The starting design is a 75-residue minibinder with two helices, set against a predicted nucleic acid-binding protein from Selenomonadales that contains a PIN domain.

Target sequence: MKIIDANVILRYLTNDVPDQAKRVEKLLEKVEAGDEDVFLPDIILADIIWILEGYYKQPRERIRDWITTLLSLRGLKFSDKNIALDALDIYVDKGIDWSDAFTASQMINRGIAEIYSFDKHFDRIANITRVEPLGDQA

Starting sequence: SEDDDYEPFDERFRKAALKALILMRRLIRIQNADDPDDEEEAEELEEELEEALSKLRRRKREREERRERLRRRRA

Structure prediction before any mutation:
């Protein structure tokens, strides 16, 4: 099993270096067939999403579709695909940055209801309570 | 129960997802080539992509329903 880096996925999607994109296409065919196993780390997925949104200007609904299809490949392994799928819906539906959406999904999945944060974006998420450090002013 | 918990996708979902991925990639290739002669092909691919995504979203909904049913049996 090998790690797959963000630039390998992005090379395939953007075709900015056609020879390398073609080689990645062959790799992903093997991954889909279950003939090759690759692991996609959480932080690399975050890089992919950040670059697709910020540099390639893709709408979040399209990003959700791309990541969902990547996670569906038989030989592509991830820490918890259900957490990622739920986070993609939060990311799209609540308009919250990926790291926060993924954190919220982890919290919900693990039954953790409270987060210390100054980021009011967490207030958009049902079943999560945002707590500001030292919120009471005595 | 079976070990489907680590692989949340069934075969029909994977088939629909692979088709969508191929179409999305073809569309990006055309857009990056910046070839005005490809405009009609891009429109056809966008239409085909939306059909594939519709199937993918339906399979995702079926997955959510199955996942919720399993949680209820364990509760």
């Amino acid at each position: 099993m090998k790690i797959i880096d963000a630039n390998v996925i992005l090379r395939y999607l953007t075709n900015d270096v056609p020879d390398q994109a073609k080689r990645v296409e062959k790799l992903l065919e093997k991954v889909e067939a279950g003939d090759e196993d690759v692991f996609l780390p959480d932080i690399i997925l975050a890089d992919i999403i950040w670059i697709l949104e910020g540099y390639y200007k893709q709408p979040r609904e399209r990003i959700r579709d791309w990541i969902t299809t990547l996670l569906s490949l038989r030989g592509l392994k991830f820490s918890d695909k259900n957490i990622a799928l739920d986070a993609l819906d939060i990311y799209v539906d609540k308009g919250i940055d990926w790291s926060d959406a993924f954190t919220a999904s982890q919290m919900i999945n693990r039954g953790i209801a409270e987060i210390y944060s100054f980021d009011k974006h967490f207030d958009r998420i049902a079943n999560i309570t945002r707590v500001e450090p030292l919120g009471d002013q005595a | 129960s079976e070990d489907d918990d680590y692989e949340p996708f069934d075969e029909r979902f994977r088939k629909a997802a692979l088709k969508a991925l191929i179409l999305m990639r073809r569309l990006i290739r055309i857009q990056n080539a910046d070839d005005p002669d490809d405009e009609e092909e891009a429109e056809e691919l966008e239409e085909e992509l939306e059909e594939a995504l519709s199937k993918l979203r339906r399979r995702k909904r079926e997955r959510e329903e199955r996942r919720e049913r399993l949680r209820r049996r364990r509760a």

The binder's first helix runs along the target's Thr68, Thr69 and Ser72 toward Tyr12 and Trp66. Its second helix forms salt bridges with the target's Asp65, Asp86 and Asp89, and its N-terminal loop lies by the target's Lys81 and Leu85. Nothing here was measured: every structure and every effect on binding comes from a model. Each candidate is built on the current lead, initially the starting design, and all mutations are in the binder.

The first candidate changes alanine 17, which rests against the target's Thr69, to phenylalanine. According to the prediction, it binds worse than the starting design. The model cannot place it reliably, perhaps because a ring needs more room than this spot offers.

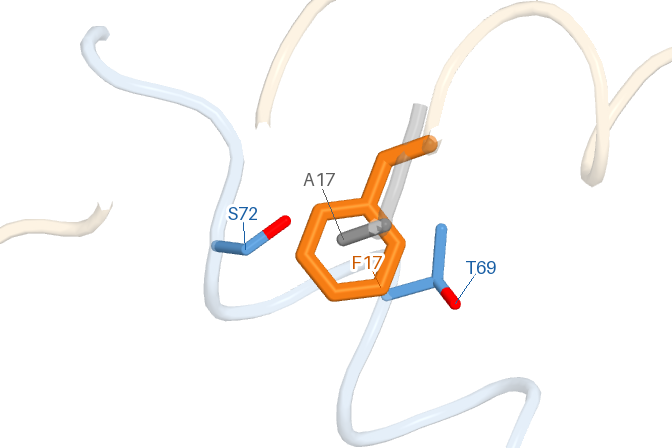
Alanine 17 to phenylalanine near the target's Thr69 and Ser72, with the old side chain gray, the new one orange and target residues blue. Here and below, any dashes link polar atoms that lie close in one sampled model; a bond that most other predictions lack is treated as absent in the text.

Next is arginine 14 to glutamate. The arginine lies against the target's Ser72 and Arg74, close to the latter's like charge. I'd call this a predicted loss. No dependable pose emerges, so although the charge reversal looks sensible on paper, its contacts cannot be assessed.

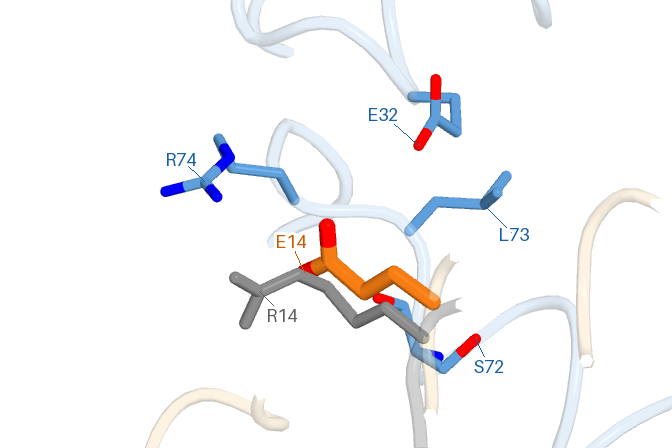
Arginine 14 to glutamate, overlaid on the earlier pose, near the target's Ser72 and Arg74.

Glutamate 7 to serine is paired with arginine 63 to lysine. The glutamate forms a salt bridge with the target's Lys81, and the arginine hydrogen-bonds to its Asn82. The pair makes for a worse binder in the model, with an uncertain placement. Serine cannot keep the salt bridge, but either mutation could be responsible.

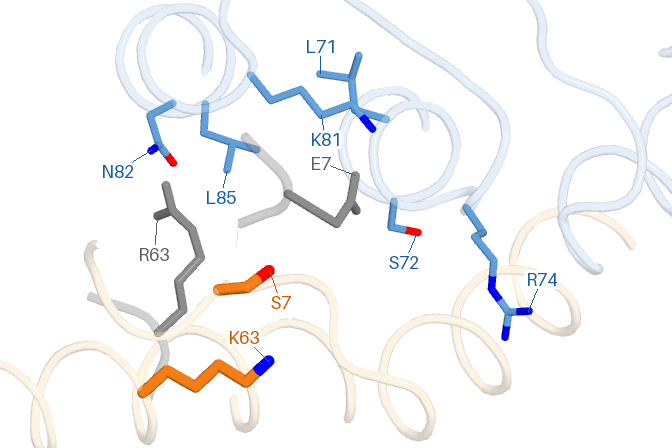
Glutamate 7 to serine and arginine 63 to lysine near the target's Lys81 and Asn82.

Phenylalanine 9 to leucine alters a loop residue that covers the target's Leu71, Ser72 and Leu85. For predicted binding, the mutation is detrimental. Again the pose is unresolved; the broad ring may anchor the loop in a way leucine cannot.

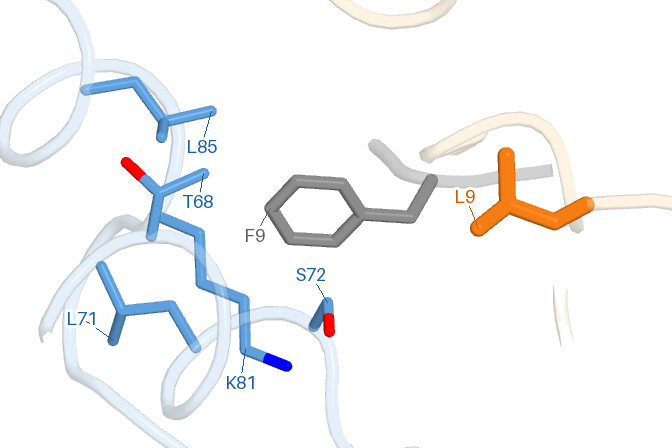
Phenylalanine 9 to leucine, overlaid on the earlier pose, near the target's Leu71, Ser72 and Leu85.

Isoleucine 28, which touches the target's Thr14 and Trp66, is changed to phenylalanine. This candidate is expected to bind far more tightly and becomes the current lead. The ring keeps those partners and also reaches the target's Tyr56 and Gln58, probably filling a partly aromatic pocket that isoleucine leaves underused. Elsewhere, the binder's Arg14 gains a hydrogen bond to the backbone of the target's Ser72.

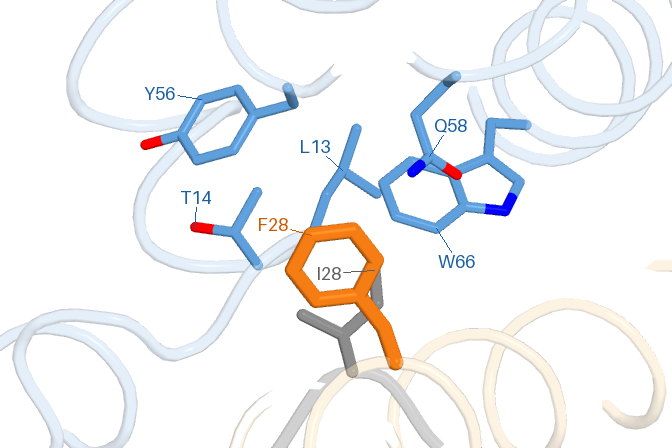
Isoleucine 28 to phenylalanine among the target's Thr14, Tyr56, Gln58 and Trp66.

Arginine 14 to phenylalanine comes with phenylalanine 28 to tyrosine, changing both that hydrogen bond donor and the ring in the pocket. The prediction has this pair binding far worse than the current lead. The pose shifts: Phe14 meets the target's Glu32, Leu73 and Arg74 without the hydrogen bond, and Tyr28 loses the target's Tyr56. Both sites are disturbed, so the cost cannot be assigned to one.

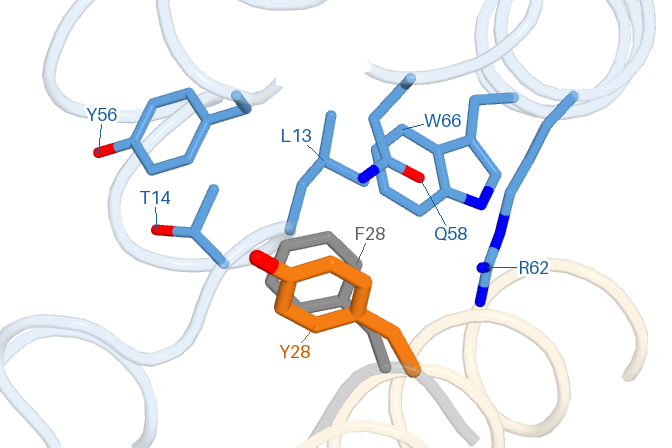
Phenylalanine 28 to tyrosine near the target's Thr14, Tyr56, Gln58 and Trp66.

Another candidate combines leucine 21 to lysine with arginine 29 to tyrosine. The leucine sits against the target's Tyr12 and Thr69, the arginine against its Asn15. I'd rate this a large predicted loss. Both replacements keep those neighbours, but the binder's Phe28 loses contact with the target's Trp66. Partly burying a lysine charge could be costly, as could giving up the arginine.

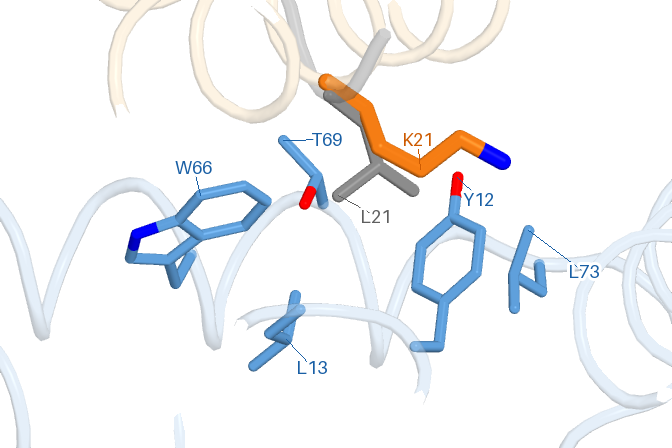
Leucine 21 to lysine near the target's Tyr12, Trp66 and Thr69.

Arginine 25 to threonine replaces a residue that forms a salt bridge with the target's Glu25, hydrogen-bonds to its Tyr12 backbone, and touches its Tyr12 and Leu13. Against the target, this makes for a better computed binder, and it is carried forward. Threonine keeps the packing and hydrogen-bonds to the target's Trp66. The binder's Arg29 takes over the bond to the Tyr12 backbone, while its Phe28 now reaches the target's Leu13. The compact side chain seems to let the surrounding helix fit more closely.

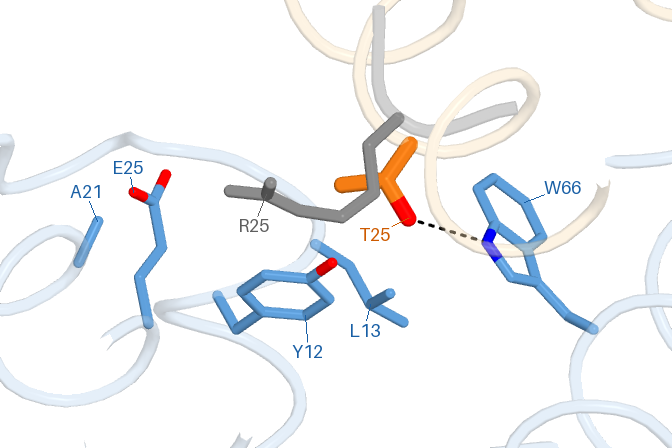
Arginine 25 to threonine near the target's Tyr12, Leu13, Glu25 and Trp66.

Leucine 21, now against the target's Thr69, Leu70 and Leu73, is changed to asparagine. For predicted binding, this is about neutral, and leucine stays. Asparagine hydrogen-bonds to the target's Tyr12 and Thr69, which plausibly offsets the lost hydrophobic contact.

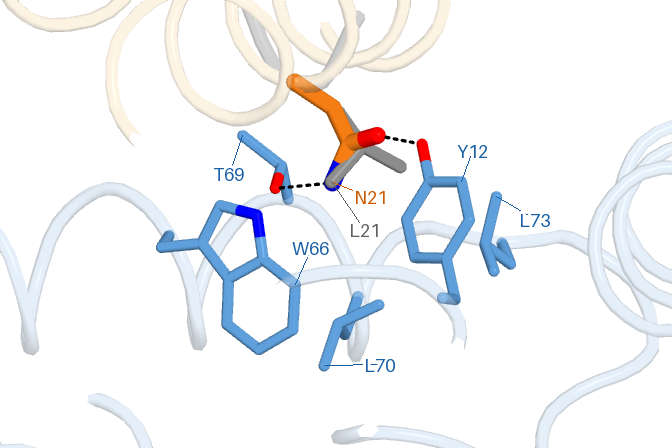
Leucine 21 to asparagine near the target's Tyr12, Thr69, Leu70 and Leu73.

Arginine 14 to histidine changes the residue that bonds to the target's Ser72 backbone and lies against its Ser72 and Arg74. The candidate is expected to bind far more loosely. Histidine keeps the hydrogen bond and the Arg74 contact but no longer packs against Ser72, and the binder's Arg29 loses a salt bridge to the target's Glu25. Arginine's length and flexibility may matter more than the nearby like charge.

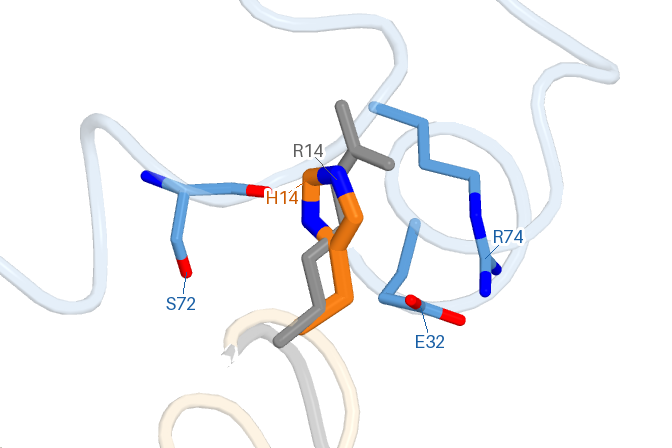
Arginine 14 to histidine near the target's Glu32, Ser72 and Arg74.

Phenylalanine 28 to serine is tried where the ring meets the target's Leu13, Thr14, Tyr56, Gln58 and Trp66. According to the prediction, binding is far worse. Serine offers only a hydrogen bond to the target's Thr14 backbone, apparently poor compensation for an emptied pocket.

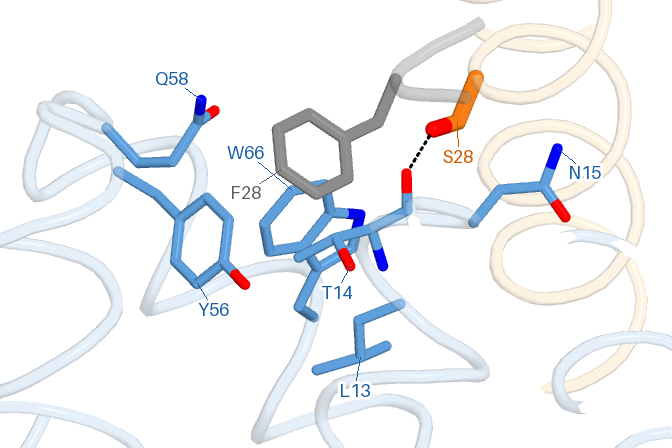
Phenylalanine 28 to serine among the target's Leu13, Thr14, Tyr56 and Trp66.

Alanine 17 to glycine is combined with methionine 24 to leucine. The alanine touches the target's Thr69, and the methionine spans its Arg62, Asp65 and Trp66. I'd call the pair a heavy loss in the model. Leucine keeps methionine's partners, while glycine only grazes the target's Thr69 and Ser72. Glycine also tends to destabilize helices, though its share is not isolated.

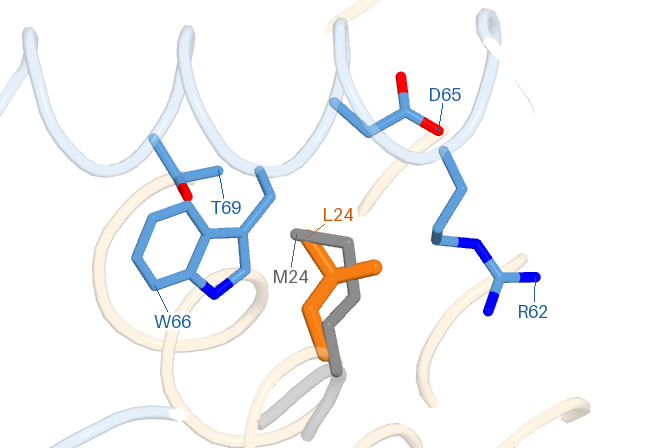
Methionine 24 to leucine near the target's Arg62, Asp65 and Trp66.

Phenylalanine 13 to glutamate accompanies arginine 14 to histidine. The phenylalanine covers the target's Thr68 and Ser72, and the arginine lies between its Ser72 and Arg74. Together they make for a far worse predicted binder. Glutamate scarcely reaches Ser72, and histidine again keeps the backbone bond. Since histidine alone is already costly, this says little about position 13.

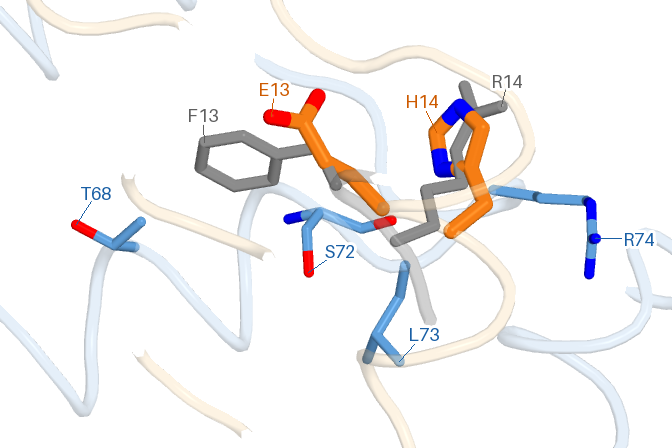
Phenylalanine 13 to glutamate and arginine 14 to histidine near the target's Thr68, Ser72 and Arg74.

Threonine 25 to serine removes a methyl group from the residue nestled against the target's Tyr12, Leu13 and Trp66. For modelled binding, this is highly detrimental. Serine bonds to the Tyr12 backbone instead of Trp66 and loses Leu13, while the binder's Arg29 gives up its bonds to the target's Tyr12 and Glu25. The methyl probably both fills space and orients the hydroxyl.

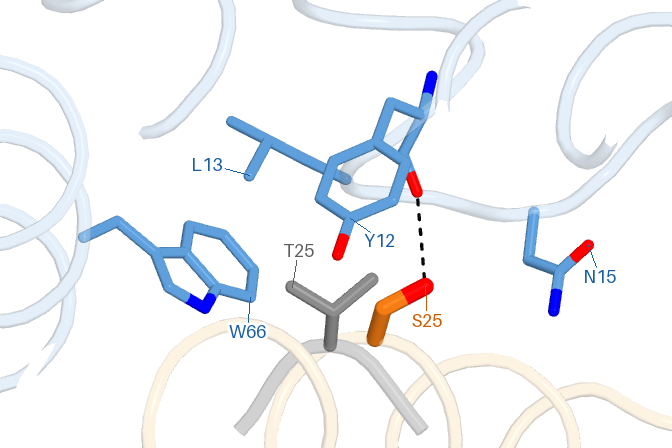
Threonine 25 to serine near the target's Tyr12, Leu13 and Trp66.

Threonine 25 to asparagine puts an amide in place of the group that bonds to the target's Trp66. Binding is expected to be far looser, and the model settles on no reliable pose. An amide may be unable to reproduce threonine's combination of packing and hydrogen bonding.

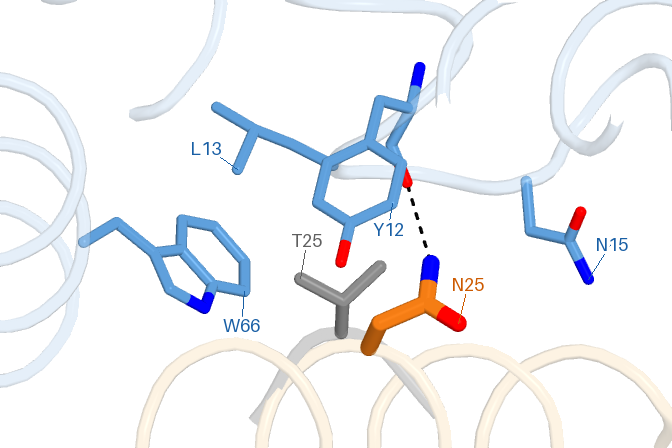
Threonine 25 to asparagine near the target's Tyr12, Leu13 and Trp66.

Isoleucine 22 to arginine is paired with methionine 24 to leucine. The isoleucine has no consistent target contact, while the methionine lies across the target's Arg62, Asp65 and Trp66. The prediction has this candidate binding worse. Arginine just brushes the target's Tyr12, leucine keeps the same neighbours, and the binder's Arg29 loses its salt bridge. These contacts do not reveal which mutation is at fault.

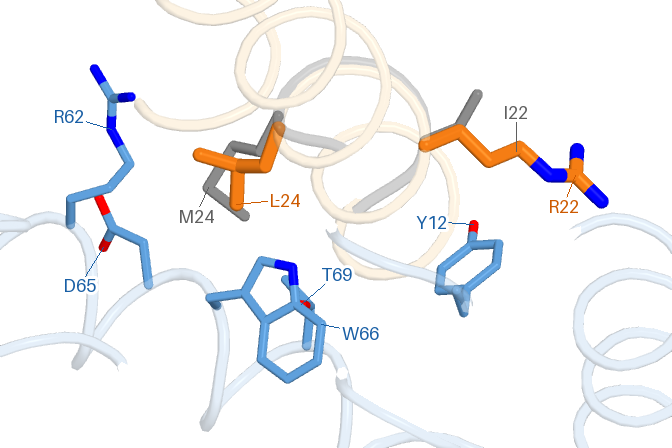
Isoleucine 22 to arginine and methionine 24 to leucine near the target's Tyr12, Arg62 and Trp66.

Threonine 25 to aspartate introduces a charge beside the target's Tyr12, Leu13 and Trp66. I'd call it a large predicted loss. No trustworthy pose results; a carboxylate probably suits this largely hydrophobic niche poorly, especially with the target's Glu25 nearby.

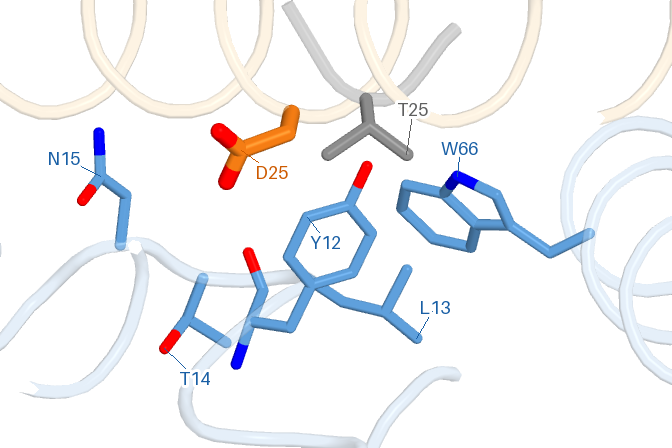
Threonine 25 to aspartate near the target's Tyr12, Leu13 and Trp66.

Phenylalanine 28 to tryptophan enlarges the ring in the pocket formed by the target's Leu13, Thr14, Tyr56, Gln58 and Trp66. It makes for a far worse computed binder. Tryptophan reaches the target's Leu52 but loses Leu13, and the binder's Arg29 loses its bonds to the target's Tyr12 and Glu25. The extra bulk seems to disturb the neighbouring fit.

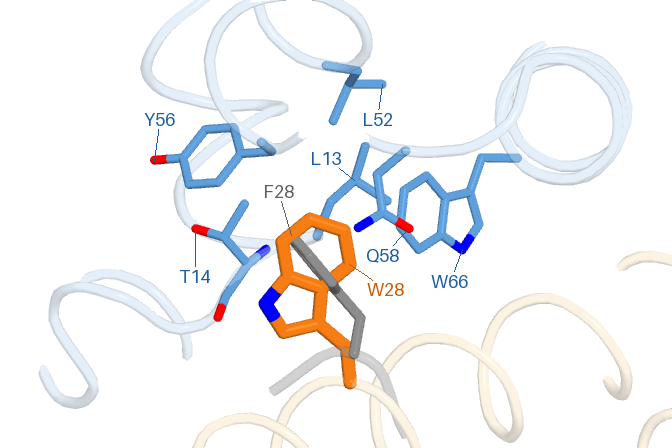
Phenylalanine 28 to tryptophan among the target's Leu13, Leu52, Tyr56 and Trp66.

Asparagine 32 to leucine comes with arginine 63 to tyrosine. The asparagine only skims the target's Thr14 and Tyr56; the arginine bonds to its Asn82 and touches its Leu85. For predicted binding, the pair is beneficial, and both mutations are kept. Leucine sits firmly against Thr14 and Tyr56, plausibly extending the hydrophobic patch around the binder's Phe28. Tyrosine keeps the bond to Asn82 and lies against it, as the binder's Arg67 now also does. Either site, or both, may supply the gain.

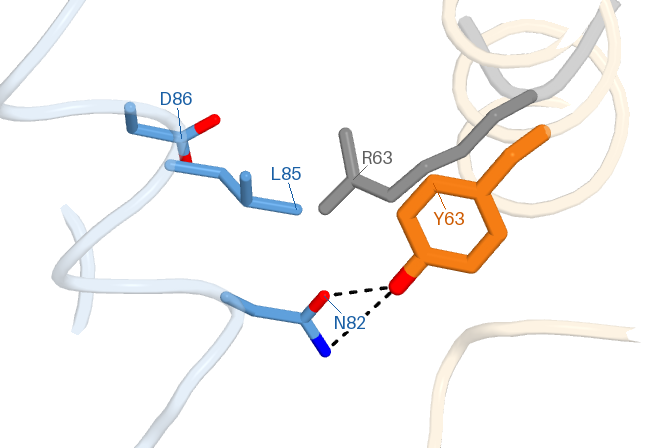
Arginine 63 to tyrosine near the target's Asn82, Leu85 and Asp86.

That candidate is the best design overall, carrying Thr25, Phe28, Leu32 and Tyr63. It is predicted to bind far better than the starting design, and the model is confident in its interface.

Final sequence: SEDDDYEPFDERFRKAALKALILMTRLFRIQLADDPDDEEEAEELEEELEEALSKLRRRKREYEERRERLRRRRA

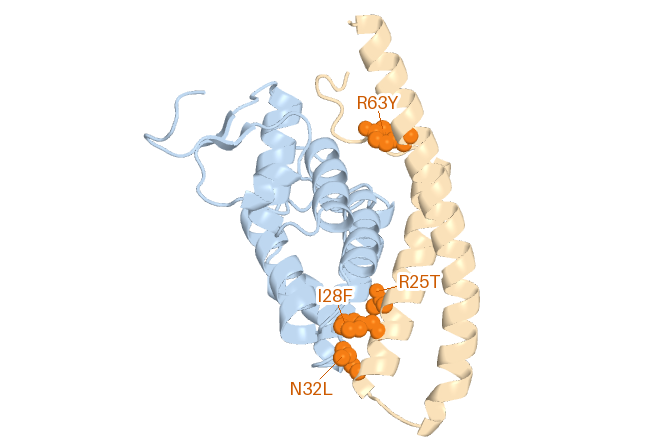
The final complex, with the target pale blue, the binder pale orange and side chains that differ from the start as orange spheres.

The predictions favor a close fit between the binder's first helix and the target's Tyr12, Leu13, Thr14, Tyr56 and Trp66. Binder position 28 wants phenylalanine, with isoleucine, serine and tryptophan all well behind. Position 25 wants threonine's methyl and hydroxyl together, beside an Arg29 that reaches the target's Tyr12 backbone and Glu25. Farther along, the predictions favor keeping a long arginine at 14 despite the nearby like charge, a small alanine at 17 and an aromatic ring at 9, while 21 accepts either leucine or asparagine. Leu32 and Tyr63 are supported only as a pair, and Phe13 and Met24 are worth keeping although neither is tested alone. The second helix retains basic residues facing the target's Asp65, Asp86 and Asp89. What the predictions disfavor is overfilling or emptying the pocket at 28, putting serine, asparagine or aspartate at 25, and replacing Arg14 merely to relieve charge repulsion.